Q: The target is phosphoglycerate mutase from the Parcubacteria group, and the binder is a 69-residue minibinder.

Target sequence: MYPNVKEPHEDPRLDEADRGIWHTMTKEDIEKFMPWEIKRKNRVGLYRYRPFGGESWPQVELRIHSFLGTLARDYSGDRVLIVGHGNWFILFQRLIHHFSIKEAERRYHEAVLENTSITVYEEAAIGGKSRMVLNKKYDNFVPWKGLL

Starting binder: GEEEMELVLDAVEEVLREFFSPDEAAIMRDYIKAQLRRSGGVNLDASFDDKVLIIVIPPSSSSSSSSSN

Modelled complex:
């Protein structure tokens, strides 16, 4: 009997935040050639700052919100594996947990997410609504920790 | 290196087997391996942008971990 395994999909709504010039230039290059960008980033703050050629966090959240709608409508009850990246996942968790902007920024600055970690969310009906509930055993769980 | 990547992937696959069948977990392992190769591997010092983060949403709580198929 062949099991039903869904084909991997690459969804642009899951792409890491586009950092524009901060992706293509070193910090030293930006300090030398575009010092006003560093001042603007500090003034505007991490959440609202939009790098030239890139995305602000609100723009990333709009596409995450769109993806969450698709997940709820088309994949409710299905088994799902999502592979994402750091800024994306901070914002994904901000939306699911309703974290404040300040908390999301704190979690970014404290680098709370580990490379190759596993986080499990379970679908539950709470108050008549479908919600994703964090499995506390698998919260940023690093299965190989101590082996390397 | 490749030895470290395989060790990490072995550990990840073991966790995935709590939620998916062995065949499903093996396919997911291969997909995760491909993503790690595109981003720079299992480096603990990887920039936040380059980290590969795995999110699992198993079926409703009435189902046990997926070891069947």
């Amino acid at each position: 009997m062949y099991p039903n395994v869904k084909e991997p999909h690459e969804d642009p709504r899951l792409d890491e935040a586009d950092r524009g010039i901060w992706h293509t230039m070193t910090k030293e290059d930006i300090e030398k050639f575009m010092p006003w960008e560093i001042k603007r980033k500090n003034r505007v703050g991490l959440y609202r700052y939009r790098p030239f050629g890139g995305e602000s966090w609100p723009q990333v959240e709009l596409r995450i919100h769109s993806f969450l709608g698709t997940l709820a409508r088309d994949y409710s009850g299905d088994r799902v594996l999502i592979v994402g990246h750091g800024n994306w996942f901070i914002l994904f968790q901000r939306l699911i947990h309703h974290f404040s902007i300040k908390e999301a920024e704190r979690r970014y600055h404290e680098a709370v997410l580990e490379n190759t970690s596993i986080t499990v969310y379970e679908e539950a009906a709470i108050g008549g609504k479908s919600r994703m509930v964090l499995n506390k055993k698998y919260d940023n769980f690093v299965p190989w920790k101590g082996l390397l | 290196g490749e030895e470290e990547m395989e060790l990490v992937l072995d550990a990840v696959e073991e966790v995935l087997r709590e939620f998916f069948s062995p065949d499903e977990a093996a396919i997911m392992r291969d997909y995760i391996k491909a993503q790690l190769r595109r981003s720079g591997g299992v480096n603990l010092d990887a920039s936040f942008d380059d980290k590969v983060l795995i999110i699992v949403i198993p079926p409703s709580s009435s189902s046990s971990s997926s070891s069947s198929n």

What does the site look like?

A: It centres on largely hydrophobic target strands around Val80 to Gly84 and Ile118 to Glu123, flanked by loops and helices. A binder strand pairs with both, while two binder helices lie alongside. Structures and outcomes alike are computed rather than measured, with each effect judged by comparing predicted interfaces.

Q: The first round makes the binder substitutions Phe20Met, Glu24Arg and Phe48Arg. What happens?

A: Predicted affinity holds level, so the starting design stays. Met20 still rests against target Arg79, but Arg24 loses the salt bridge to it. Arg48 keeps the backbone hydrogen bond to target Gly86 and bonds to Tyr108's backbone, perhaps offsetting lost packing on Ile90, Ala111 and Leu113.

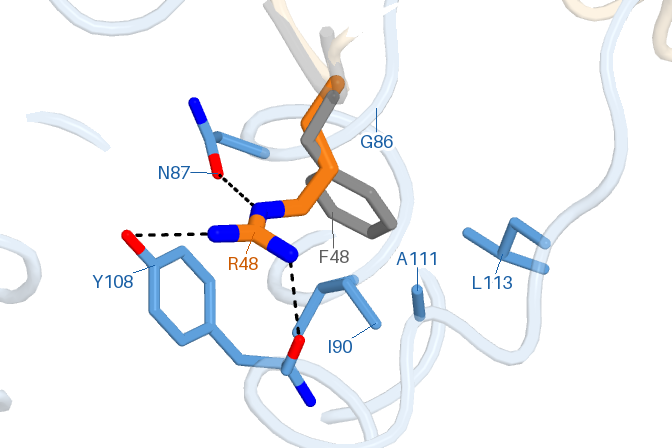
Phe48Arg near target Gly86 and Tyr108, with the old side chain gray, the new one orange and target residues blue. Each close-up shows one of several predicted models, with close polar atoms joined by dashes; the text counts only contacts that most of the models share.

Q: What about Asn43Lys and Val52Leu?

A: The score is about the same, and neither is kept. Leu52 preserves valine's backbone bonds and adds packing on target Val83, while binder positions 41 and 43 lose their hydrogen bonds to target Asn115.

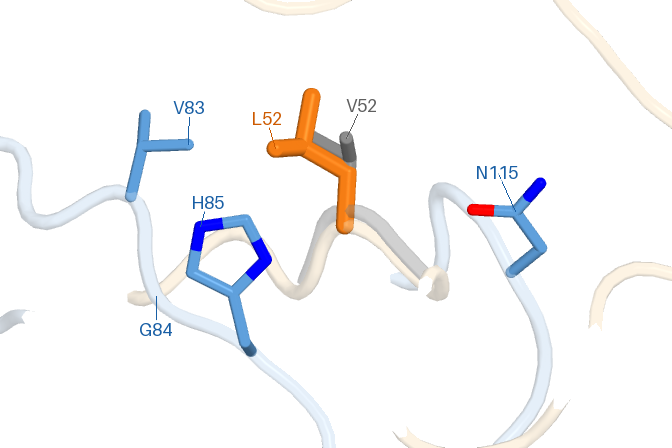
Val52Leu beside target Val83 and Asn115.

Q: And Phe19Glu, Ile32Thr and Val56Ile?

A: Predicted affinity falls sharply, and the set is dropped. Glu19 loses the ring's packing on target Val120 and Tyr138, and Thr32 only grazes target Leu81, although Ile56 adds packing. Putting polar groups against hydrophobic surface is the likely cost.

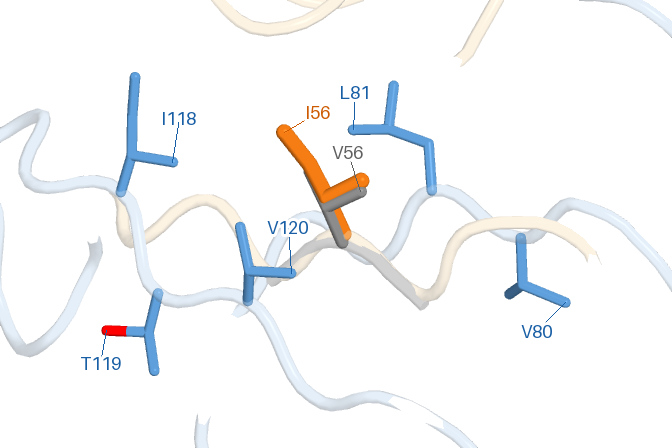
Val56Ile among target Leu81, Ile118 and Val120.

Q: What if Val56Ile comes with Phe20Pro and Pro58Gln?

A: Predicted binding hardly moves, so the start remains the best design so far. Pro20 still contacts target Arg79. Gln58, with the backbone NH that proline lacks, pairs with target Tyr121 and Glu123, but binder Glu24 loses its salt bridge. Ile56 is tolerated here, which points to positions 19 and 32 for the previous fall.

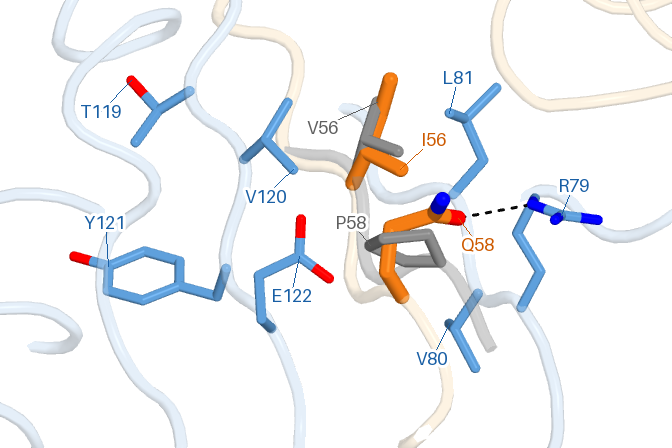
Val56Ile and Pro58Gln near target Arg79, Val120 and Glu122.

Q: How do Leu36Arg, Gly41Ser and Ile54Ser fare?

A: They are level by the score and are left behind. Arg36 hydrogen-bonds to target Thr116 where leucine packed, and Ser41 lets go of target Asn115. The binder shifts, with Ser54 pairing with target Ile82 instead, so this says little about serine in the original arrangement.

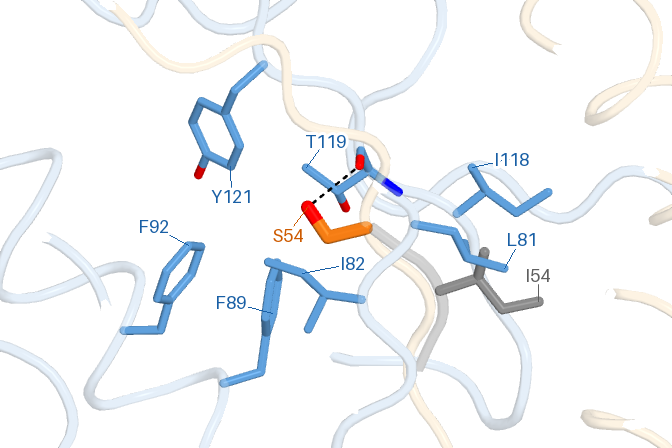
Ile54Ser near target Ile82, Phe89 and Thr119.

Q: What follows from Gln35Ala, Ser60Arg and Ser61Gly?

A: Predicted affinity rises, making this the best design so far. Ser60 had no lasting contact, whereas Arg60 forms a salt bridge with target Glu123 and a hydrogen bond to Ser76. Ala35 mostly withdraws from target Val83 and Gly61 stays free, so the arginine is the likeliest contributor, though it is not tested alone.

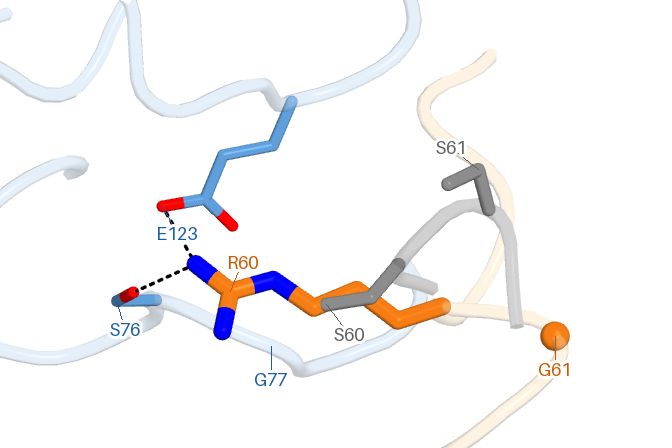
Ser60Arg and Ser61Gly near target Ser76 and Glu123.

Q: On that design, what do Phe19Trp, Lys51Val and Val52Thr do?

A: Predicted affinity is essentially unchanged, and none carries forward. Trp19 keeps the aromatic packing on target Val120 and Tyr138 and reaches Glu122. The binder slides, with Val51 taking over position 52's backbone bonds and Thr52 pairing with target Gly84.

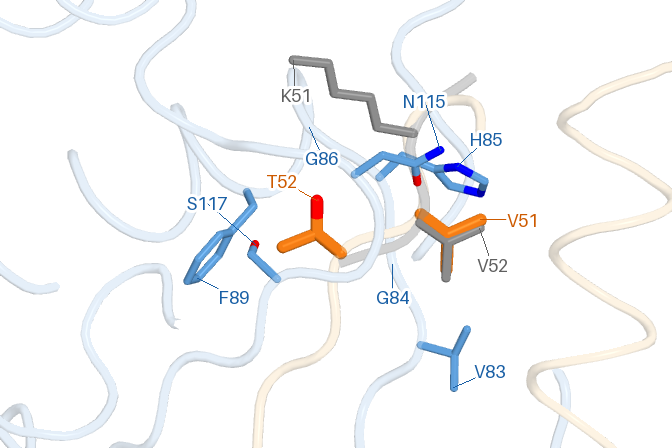
Lys51Val and Val52Thr near target Gly84, His85 and Asn115.

Q: And Glu4Lys, Ser66Gly and Ser67Gly?

A: That design is inferior by the score and is discarded. Lys4 loses glutamate's contact with target Leu148, and binder Leu7 leaves target Leu147. Positions 66 and 67 have no stable contacts before or after, so contacts cannot explain any part they play.

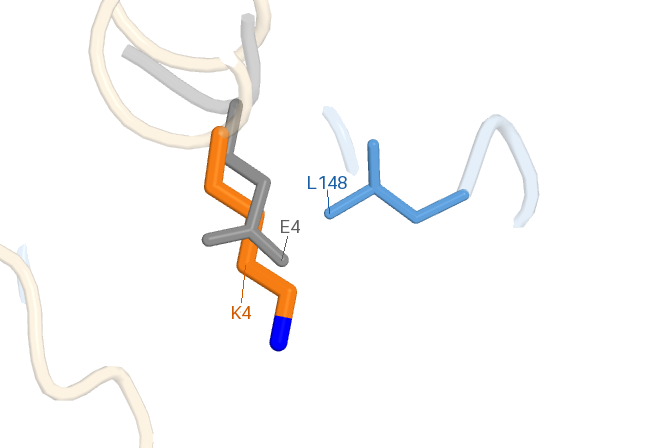
Glu4Lys beside target Leu148.

Q: What about Asp49Glu and Lys51Arg?

A: The pair is predicted to boost binding, and both are kept. Glu49 retains the salt bridge to target Arg19 and adds hydrogen bonds to Asn87 and Tyr108. Arg51 bonds to the backbone of target Ala111 as well as Leu113. Each keeps its charge but reaches farther, which plausibly suits this polar patch.

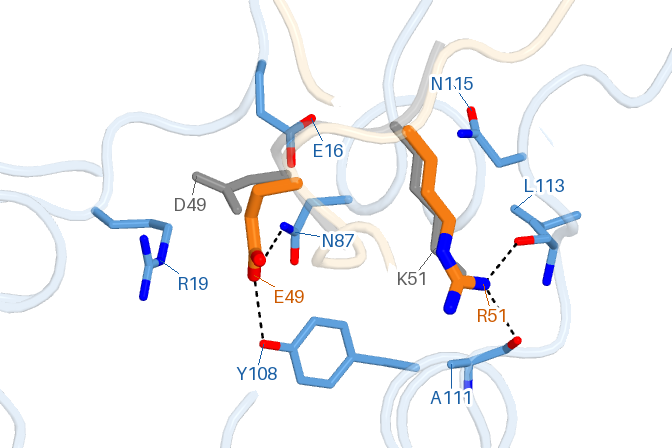
Asp49Glu and Lys51Arg among target Arg19, Asn87, Tyr108 and Ala111.

Q: How does the round with Tyr31Leu, Val52Tyr and Ile55Arg go?

A: Predicted affinity decreases greatly, so all are dropped. Ile55 paired with target Ile82 and packed against Ile82, Phe89 and Tyr121; Arg55 merely contacts Leu81. A charge probably fits poorly in that hydrophobic spot. Leu31 also loses target Pro3, while Tyr52 keeps its backbone bonds.

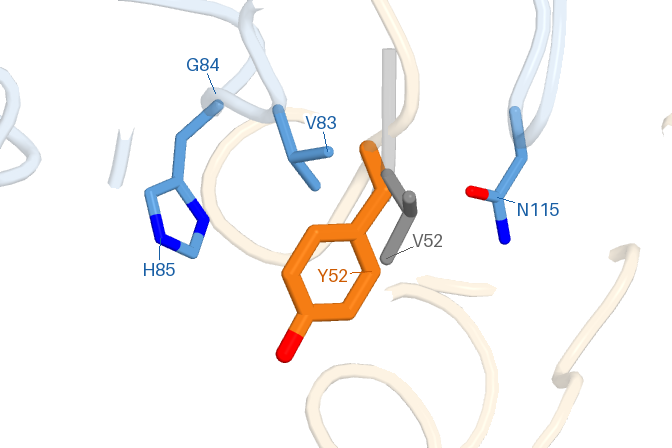
Val52Tyr beside target His85 and Asn115.

Q: What do Phe48Ala and Leu53Gln give?

A: They score about the same and are not adopted. Ala48 sheds much of the ring's packing but keeps its backbone bond to target Gly86. Gln53 stays against target His85 and Phe89 and adds hydrogen bonds to Ser117 and Glu114's backbone, possibly compensating.

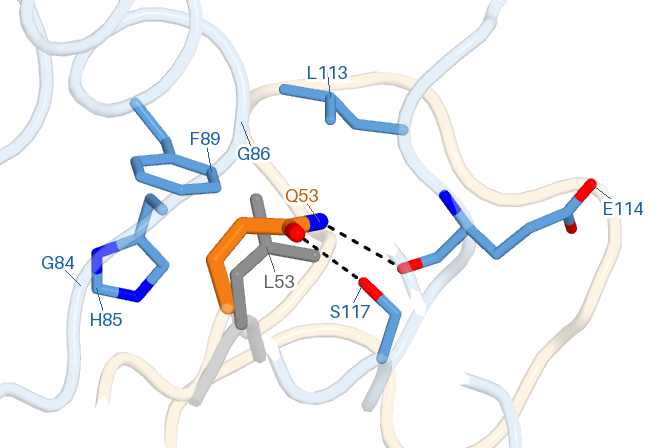
Leu53Gln near target Phe89, Glu114 and Ser117.

Q: And Leu53Gln with Phe20Ala instead?

A: Again predicted affinity holds steady, and the best design so far stands. Gln53 makes the same new hydrogen bonds, and Ala20 still touches target Arg79. Position 53 seems to accept glutamine without clear benefit.

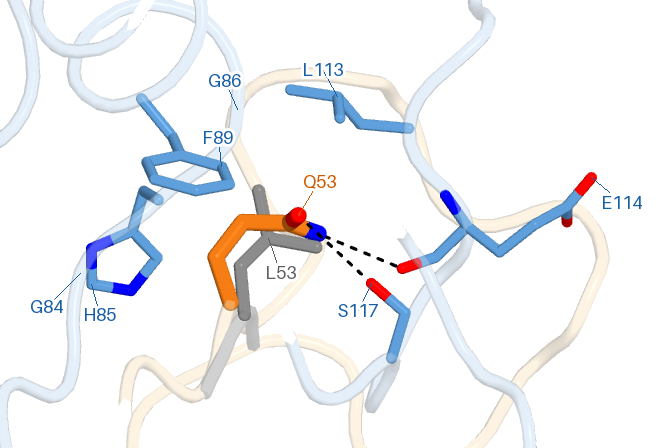
Leu53Gln near target Gly84, His85 and Leu113.

Q: What happens with Tyr31Leu and Asn43Lys?

A: Predicted binding is much the same, so neither stays. Leu31 keeps target Pro8 but loses Pro3, and Lys43 retains the backbone bond to target Asn115. Tyr31Leu therefore looks unlikely to have caused the earlier large decrease, adding suspicion to Ile55Arg.

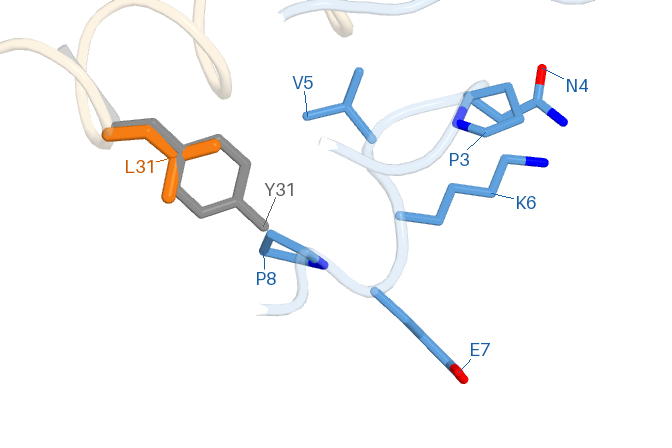
Tyr31Leu near target Pro3 and Pro8.

Q: How about Val42Pro, Phe48Leu and Ile54Leu?

A: The result is comparable by the score and is set aside. Pro42 loosens the contact with target Thr116, and Leu48 loses target Ile90, Ala111 and Leu113. Leu54 preserves the strand pairing and adds packing on target Val83, so gains and losses may cancel.

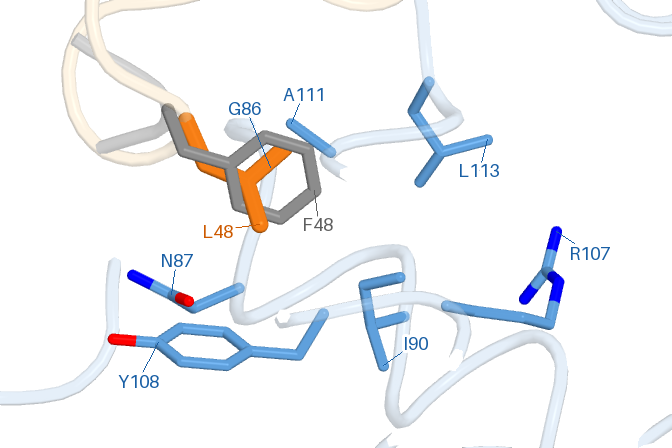
Phe48Leu near target Gly86, Asn87 and Tyr108.

Q: And Val42Pro and Ile54Leu with Pro58Leu?

A: Predicted affinity increases, and all three join the best design so far. Pro42 and Leu54 behave as before. Leu58 adds backbone bonds to target Tyr121 and Glu123 while packing on Arg79, Val120 and Glu122. Gln58 made those bonds in a level round but lacked the Val120 contact, so pairing plus hydrophobic packing may matter. The companion substitutions differ, however, and Phe48 is retained this time, so leucine cannot take sole credit.

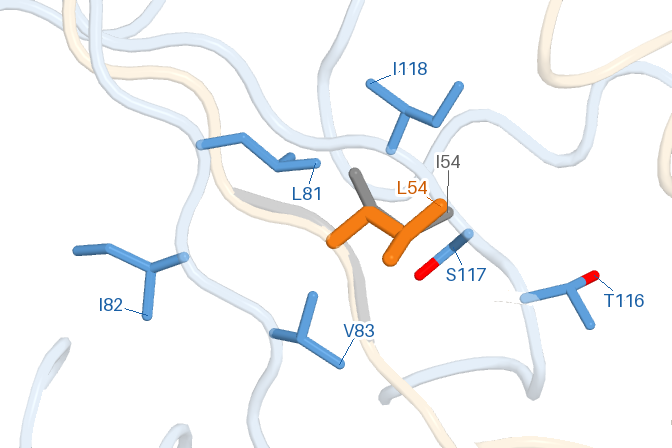
Ile54Leu near target Val83 and Ile118.

Q: What do Val56Phe, Ile57Val and Leu58His do?

A: They are predicted to diminish binding and are rejected. Their backbone pairing survives, but the shorter Val57 loses target Leu71 and Tyr121, and His58 loses target Arg79 and Val120. Phe56 gains contacts while binder Phe20 leaves target Val80 and Leu81, which may reflect crowding.

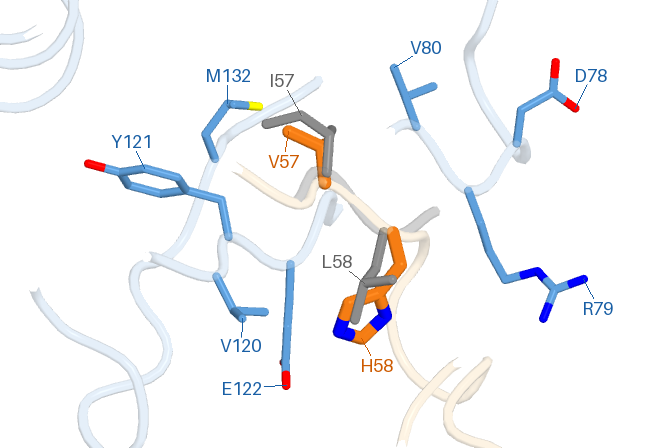
Ile57Val and Leu58His near target Val80, Glu122 and Met132.

Q: What about Phe48Pro and Leu54Met?

A: Predicted affinity stays about level, and neither is kept. Pro48 packs less but still bonds to target Gly86's backbone. Met54 keeps the pairing and target Ile118, trading Val83 for Leu81 and Thr116.

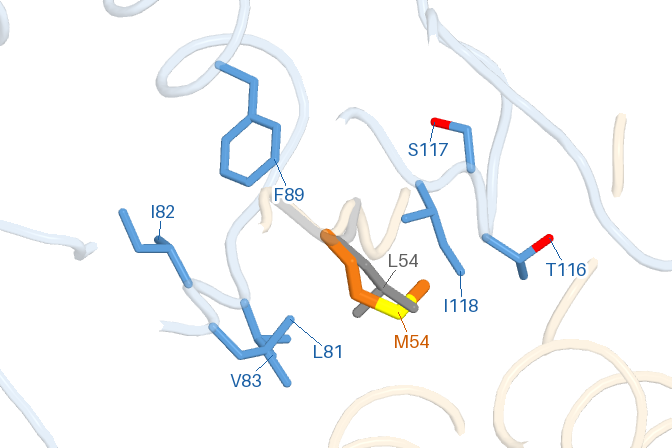
Leu54Met among target Leu81, Thr116 and Ile118.

Q: Which design is best overall?

A: The one carrying Gln35Ala, Val42Pro, Asp49Glu, Lys51Arg, Ile54Leu, Pro58Leu, Ser60Arg and Ser61Gly. It is far superior to the start by the score, and its interface is predicted with confidence.

Final sequence: GEEEMELVLDAVEEVLREFFSPDEAAIMRDYIKAALRRSGGPNLDASFEDRVLLIVILPRGSSSSSSSN

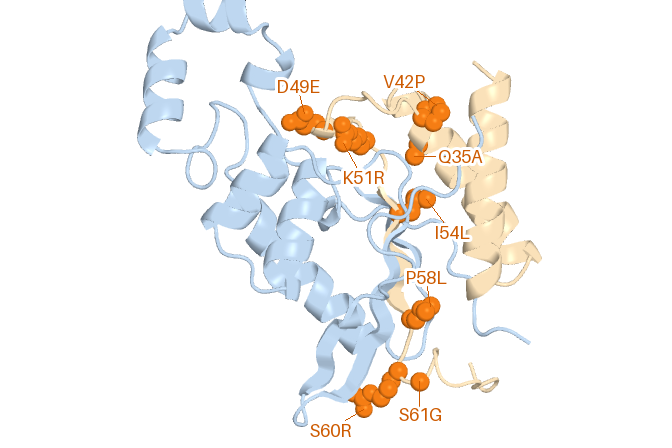
The final complex, with the target pale blue, the binder pale orange and the changed side chains as orange spheres.

Q: So what does this target want from a binder?

A: The predictions favor a binder strand, positions 53 to 58, that pairs with target strands on both sides and carries mostly aliphatic side chains, notably Ile55, Ile57 and Leu58. On the first helix, they favor an aromatic residue at 19 against target Val120 and Tyr138. Around that core, long charged side chains appear useful: Glu49 by target Arg19, Arg51 by the backbone of target Ala111 and Leu113, and Arg60 by target Glu123, although that salt bridge gives way to packing in the final model.

Binder positions 20 and 48 tolerate variety, and 53 accepts glutamine. The predictions argue against charge at 19 or 55, and more tentatively against losing packing at 4, 32, 57 or 58. All of these are inferences from substitutions made in groups.